Q: The target is the UPF0437 protein in the nifX-nifW intergenic region of Frankia alni.

Target sequence: MTPEPPAPDTASRDAENLDAAAAQQRLRKLHSKATRLKLDLHDLAEDLPIGWEGLLDVARRTYDAYAEIALLEGLAEKETSR

Starting minibinder: SEAEKEMGIALKALLIAFDDPDEIIKKFIEFAKINYSVKEIARIIMEALKDSSPEVKEAAKKEIKELEEEAQ

Predicted structure:
Amino acid sequence: MTPEPPAPDTASRDAENLDAAAAQQRLRKLHSKATRLKLDLHDLAEDLPIGWEGLLDVARRTYDAYAEIALLEGLAEKETSR
Amino acid sequence: SEAEKEMGIALKALLIAFDDPDEIIKKFIEFAKINYSVKEIARIIMEALKDSSPEVKEAAKKEIKELEEEAQ
């Protein structure tokens, strides 16, 4: 009997779905992380100068989270446009 | 310096997190006064925001001017 031809298309779509689901989950986690960091940054800023020792760490983490979100969203836009 | 670069990143993060650039630059200045002179604070802010929007730059210039006047 001849080999079954549709398996490569199905496997390719399943792999694409896993990659898309993973990317979407990463974005959701980053948005949640960025939101929590943003609230922490708000709280630290409200109490300044009290608590200033932790501000730089929270600010760096906040900046990095939003930078990664922008990167991932930019890559998604390029992928869609192609 | 590396410490001043970290202060610039903190300002940028605060501007991402807050909607009112004038208010948040004021808060940043109070934080920066802990370890930095007025002249150093002005340098940090202007360098960090050199590529920012005209609205943010104008808020920065306003707050730096007020800071310099208070120091006199």

A: All structures and outcomes here are computed, not measured, with each design judged by its predicted interface.

Q: What does E30K, in the binder's second helix, do?

A: It is predicted to impair binding. Neither the glutamate nor the lysine holds a steady contact with the target, but the interface shifts elsewhere. Binder I9 loses the target's R60 and Y63, and binder F18 loses A45. In exchange, binder E6 and M7 reach the target's L56 and W52 respectively, and binder A17 gains a backbone hydrogen bond to target K38. The losses may outweigh the gains, though it is unclear how the charge reversal causes either. The starting design remains the reference, the best so far, on which the next mutant is built and against which it is judged.

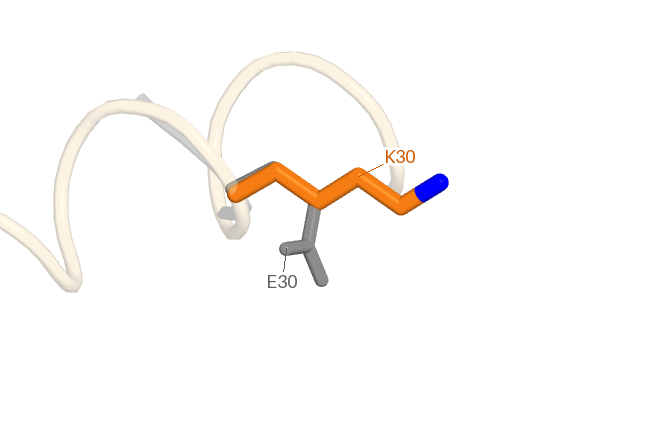
E30K, with the old binder overlaid on the new pose, the old side chain gray and the new one orange; target residues, blue in close-ups, are too distant to appear here. Dashes in these pictures mark polar contacts in a single prediction; the text goes by what most predictions agree on, which may be fewer bonds.

Q: And the opposite charge swap, K39E, in the binder's third helix?

A: Predicted affinity is lower, so the reference stands. Position 39 has no lasting contact with the target with either charge. Binder M7, A10 and A17 pick up packing against the target's W52, L56 and T62 respectively, but binder I9 and F18 lose the same partners as before. That recurrence suggests those contacts matter, without explaining how position 39 affects them.

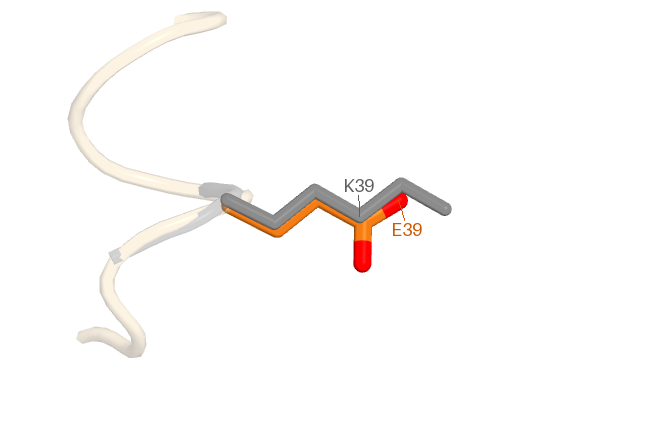
K39E, with the old binder superimposed on the new pose and no target residue near enough to draw.

Q: What happens with K5E+K12L+E30K?

A: This mutant is predicted to improve binding and becomes the reference. In the binder's first helix, position 12 rests against the target's Y63 both before and after, and leucine plausibly suits that aromatic ring better than a flexible, charged lysine. Binder positions 5 and 30 make no steady target contact in either form. Still, the changes come together, so K12L cannot take the credit alone. All three are carried forward, including E30K, which is unfavorable by itself.

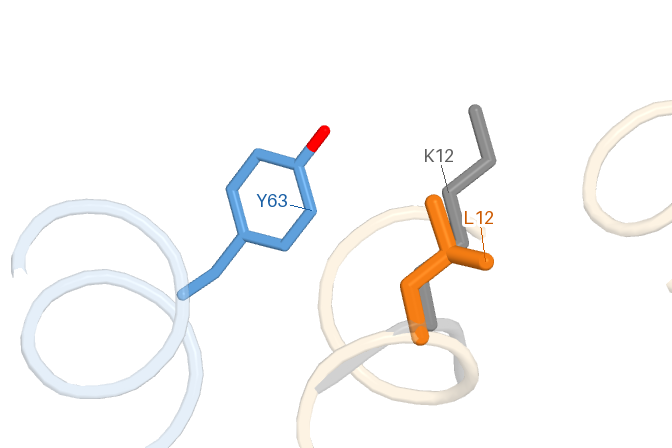
The binder's K12L change beside target Y63.

Q: How about A17W, at the end of the binder's first helix?

A: Predicted affinity is far lower, and the change is dropped. In the reference, this alanine sits against the target's L41. With tryptophan, the binder can no longer be placed reliably on the target, so there are no new contacts to interpret. The likely reason is crowding, since a spot that fits a methyl group may have no room for an indole ring.

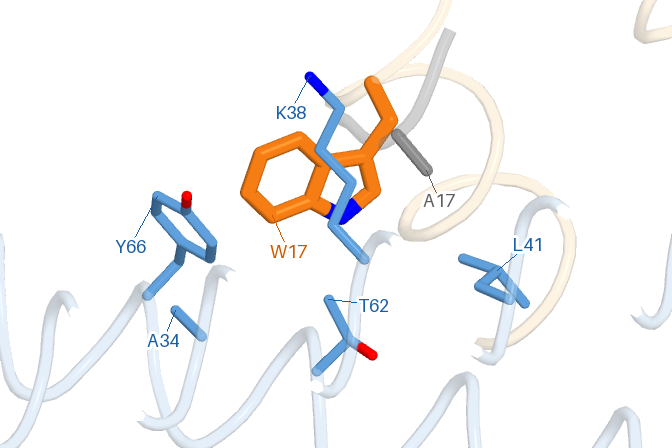
A17W on the binder, with target residues A34, K38, L41, T62 and Y66.

Q: What does L15F do, in the same helix?

A: It is predicted to improve binding greatly, and this mutant is the new reference. Neither leucine nor phenylalanine steadily touches the target here, so the effect appears indirect. Binder A17 now meets the target's H42, binder F18 meets E46 and binder K30 meets L48, while binder A13 loses target Y63. The larger ring may adjust how the binder's helices sit together and present their side chains, but the contacts do not establish that.

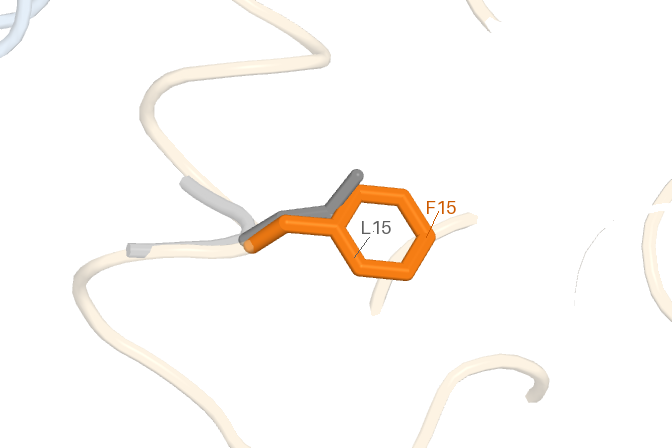
L15F on the binder, with no target residue within drawing distance.

Q: And M7A, nearer the start of that helix?

A: Predicted affinity is slightly higher, enough for M7A to join the reference. The methionine lies against the target's L56, whereas the alanine only grazes it. Reduced contact does not by itself explain a gain. Perhaps holding a long, flexible side chain in place costs a little more than its packing returns.

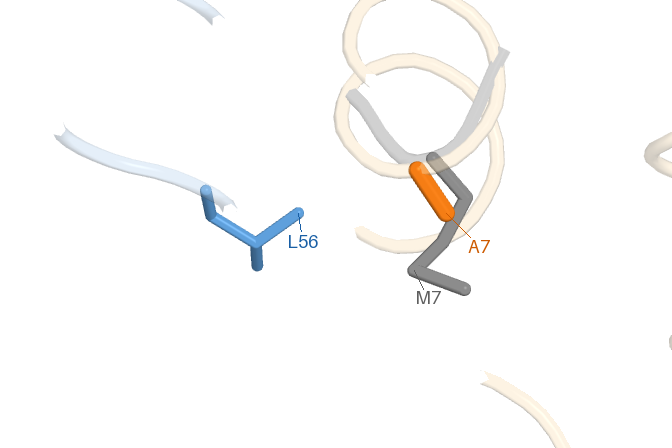
The binder's M7A change next to target L56.

Q: What comes of A7M+F18Y+V56I?

A: The combination is predicted to impair binding slightly, so the reference is kept. Methionine at binder position 7 regains the target's L56. In the loop after the binder's first helix, Y18 keeps phenylalanine's packing against target H42, A45 and E46, and adds hydrogen bonds to E46 and the backbone of H42. The binder's own position 56, in its fourth helix, stays out of steady contact. Elsewhere, binder I16 reaches target K38 and binder A17 loses H42, while binder K30 gains a hydrogen bond to the backbone of target L48 and loses P49. New hydrogen bonds need not bring a net gain, as they often replace bonds to water. Undoing M7A could also account for the small decline, so tyrosine cannot be singled out.

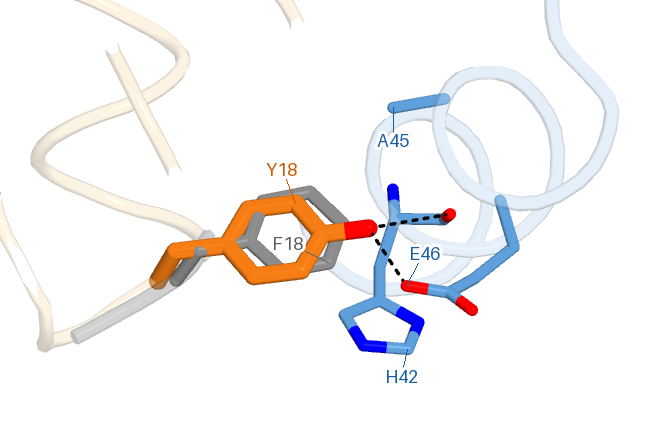
F18Y on the binder, with target H42, A45 and E46.

Q: What about A13M, in the binder's first helix?

A: Predicted affinity is lower, and alanine stays. It contacts the target's A59, while methionine extends to T62 and Y63 as well, and binder I16 gains target K38. However, binder E6, I9 and L12 lose their packing against the target's L56, R60 and Y63 respectively. The longer side chain seems to win its contacts at its neighbors' expense, possibly by propping that stretch of helix away from the target.

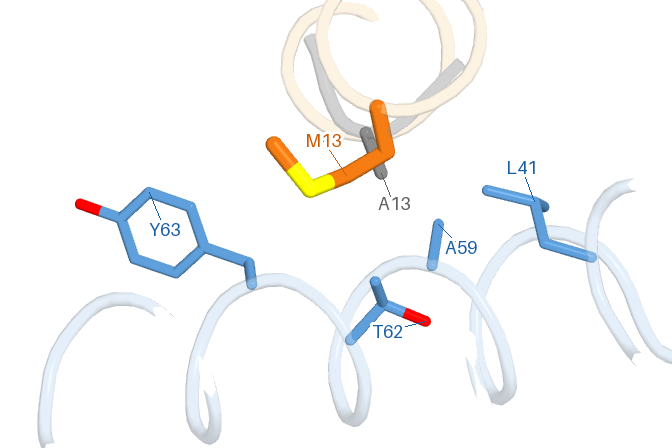
A13M on the binder, among target L41, A59, T62 and Y63.

Q: How does I16W+F18L+F31M fare?

A: It is predicted to impair binding severely and is set aside. In the reference, binder I16 lies against the target's Y63 and Y66, and binder F18 covers H42, A45 and E46. F31, in the binder's second helix, nestles among the target's hydrophobic L48, W52, L55 and L56. The mutant has no trustworthy bound arrangement. Added bulk at 16 or the loss of either aromatic ring could be responsible.

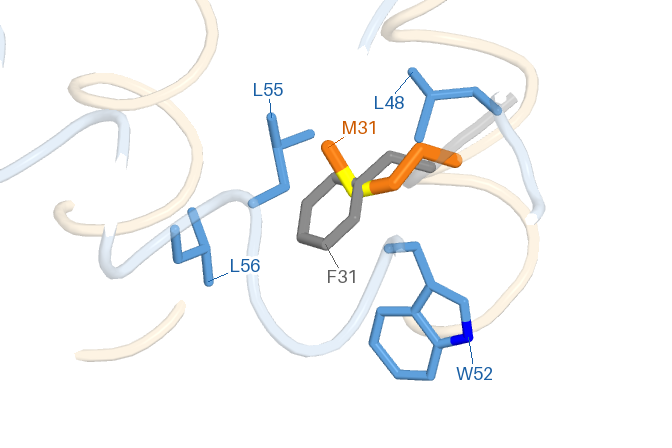
The binder's F31M change, with target L48, W52, L55 and L56.

Q: And F31L on its own?

A: Predicted affinity is far lower, so the reference keeps F31. Where phenylalanine engages the target's L48, W52, L55 and L56, leucine leaves the binder's placement uncertain. This single change isolates the position and shows that being hydrophobic is not sufficient there. The patch probably needs the size and flat face of the ring.

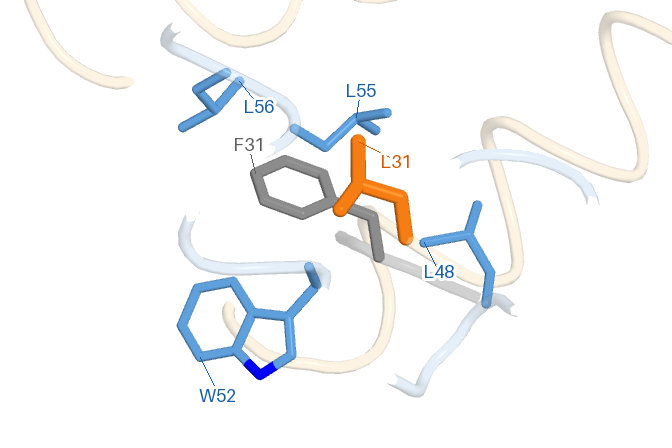
F31L on the binder, with target L48, W52, L55 and L56.

Q: What does G8A do in the binder's first helix?

A: Predicted affinity is essentially unchanged, and the reference retains glycine. Neither residue makes a steady target contact, and binder E6 loses its packing against target L56. Alanine generally favors a helix more than glycine does, but no net benefit shows here.

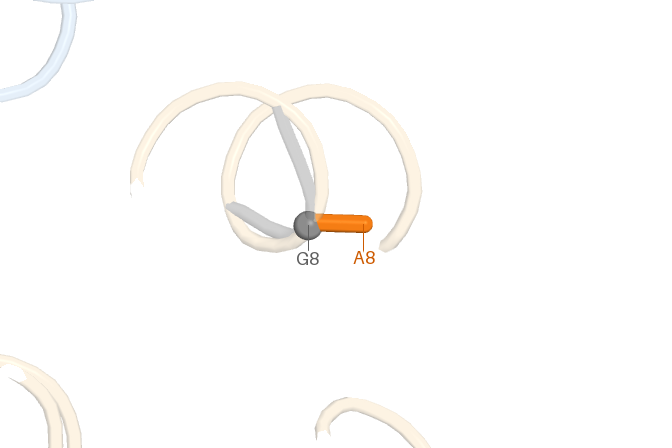
G8A on the binder, with no target residue close enough to show.

Q: What about I9M+F18S+F31V?

A: These changes are predicted to impair binding greatly, and none is kept. Binder I9 normally lies against the target's R60 and Y63, while binder F18 and F31 supply the aromatic packing already described. The mutant cannot be positioned with any certainty. Valine is smaller still than leucine, so F31V might be enough to explain this, although the other changes may contribute.

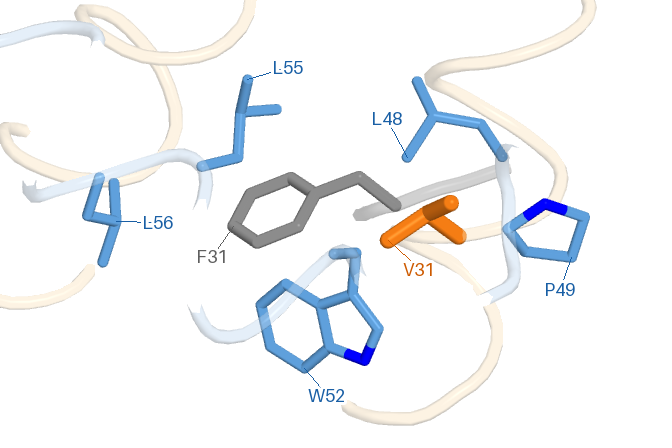
The binder's F31V change, with target L48, P49, W52, L55 and L56.

Q: And F18N+K30M+N35M?

A: Predicted affinity is lower, leaving the reference as it is. Asparagine at binder position 18 only brushes the target's H42 and A45, where phenylalanine covers both along with E46. In the binder's second helix, M30 keeps lysine's contact with target L48 but not P49, and M35 settles against target W52 and L56, where asparagine hardly reaches W52. Binder A13 regains target Y63, but binder E6 loses L56 and binder K27 loses its salt bridge to target E46. The losses around the target's H42 to P49 plausibly outweigh the new packing, though no single change is isolated.

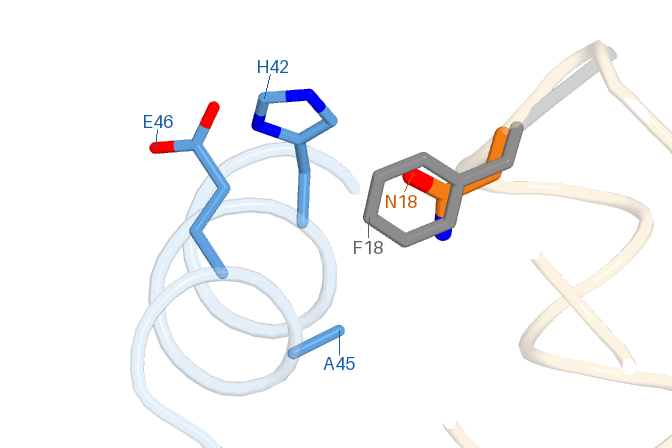
F18N on the binder, with target H42, A45 and E46.

Q: What happens with I9E+K27W+K30L?

A: Predicted affinity is far lower, and the reference holds. No dependable complex emerges, so only the old contacts offer clues. I9E puts a charge where isoleucine gives nonpolar packing against the target's R60 and Y63. K27W, in the binder's second helix, removes a lysine that touches target A45 and pairs with E46. K30L replaces one lying along the target's loop residues L48 and P49. Any of these could contribute.

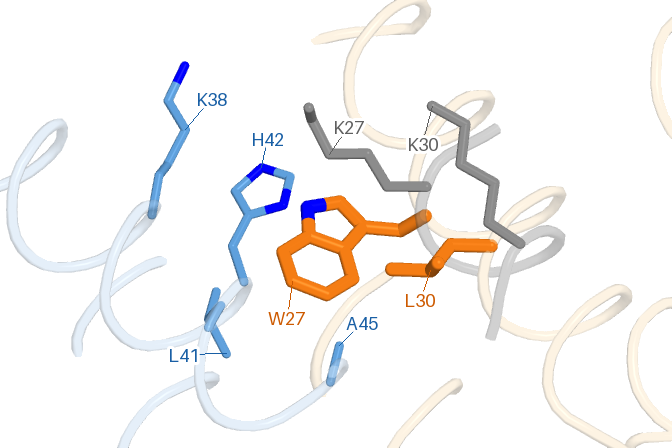
K27W+K30L, with the old binder overlaid on the new pose and target K38, L41, H42 and A45 drawn.

Q: Which design is best overall?

A: The one carrying K5E+M7A+K12L+L15F+E30K. Its predicted affinity is far higher than the starting design's, and its interface is modelled with confidence.

Final sequence: SEAEEEAGIALLALFIAFDDPDEIIKKFIKFAKINYSVKEIARIIMEALKDSSPEVKEAAKKEIKELEEEAQ

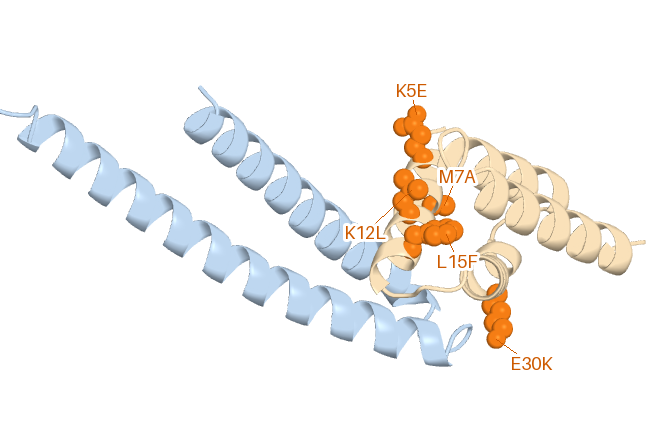
The whole final complex, with the target pale blue, the binder pale orange and side chains that differ from the start as orange spheres.

Q: What does this target want from a binder?

A: The predictions favor a largely nonpolar face built from two helices and the loop between them. The clearest preferences are phenylalanine at binder position 31, against the target's L48, W52, L55 and L56, and small alanines at binder positions 13 and 17, facing target A59 and the L41 and H42 pair respectively. The binder's aliphatic I9, L12 and I16 gather around target Y63, while binder L14 and I34 meet target L41 and W52. An aromatic ring at binder position 18 appears to suit the target's H42, A45 and E46, though that evidence comes only from combined changes.

Around this face, the best design pairs binder E6 with target R60 and binder K27 with target E46, and lays binder K30 along the target's loop. The predictions also strongly favor phenylalanine at binder position 15, despite its lack of direct contact, and slightly favor alanine at 7. They argue against enlarging 13 or 17, shrinking 31, or adding contacts at the cost of packing that is already in place.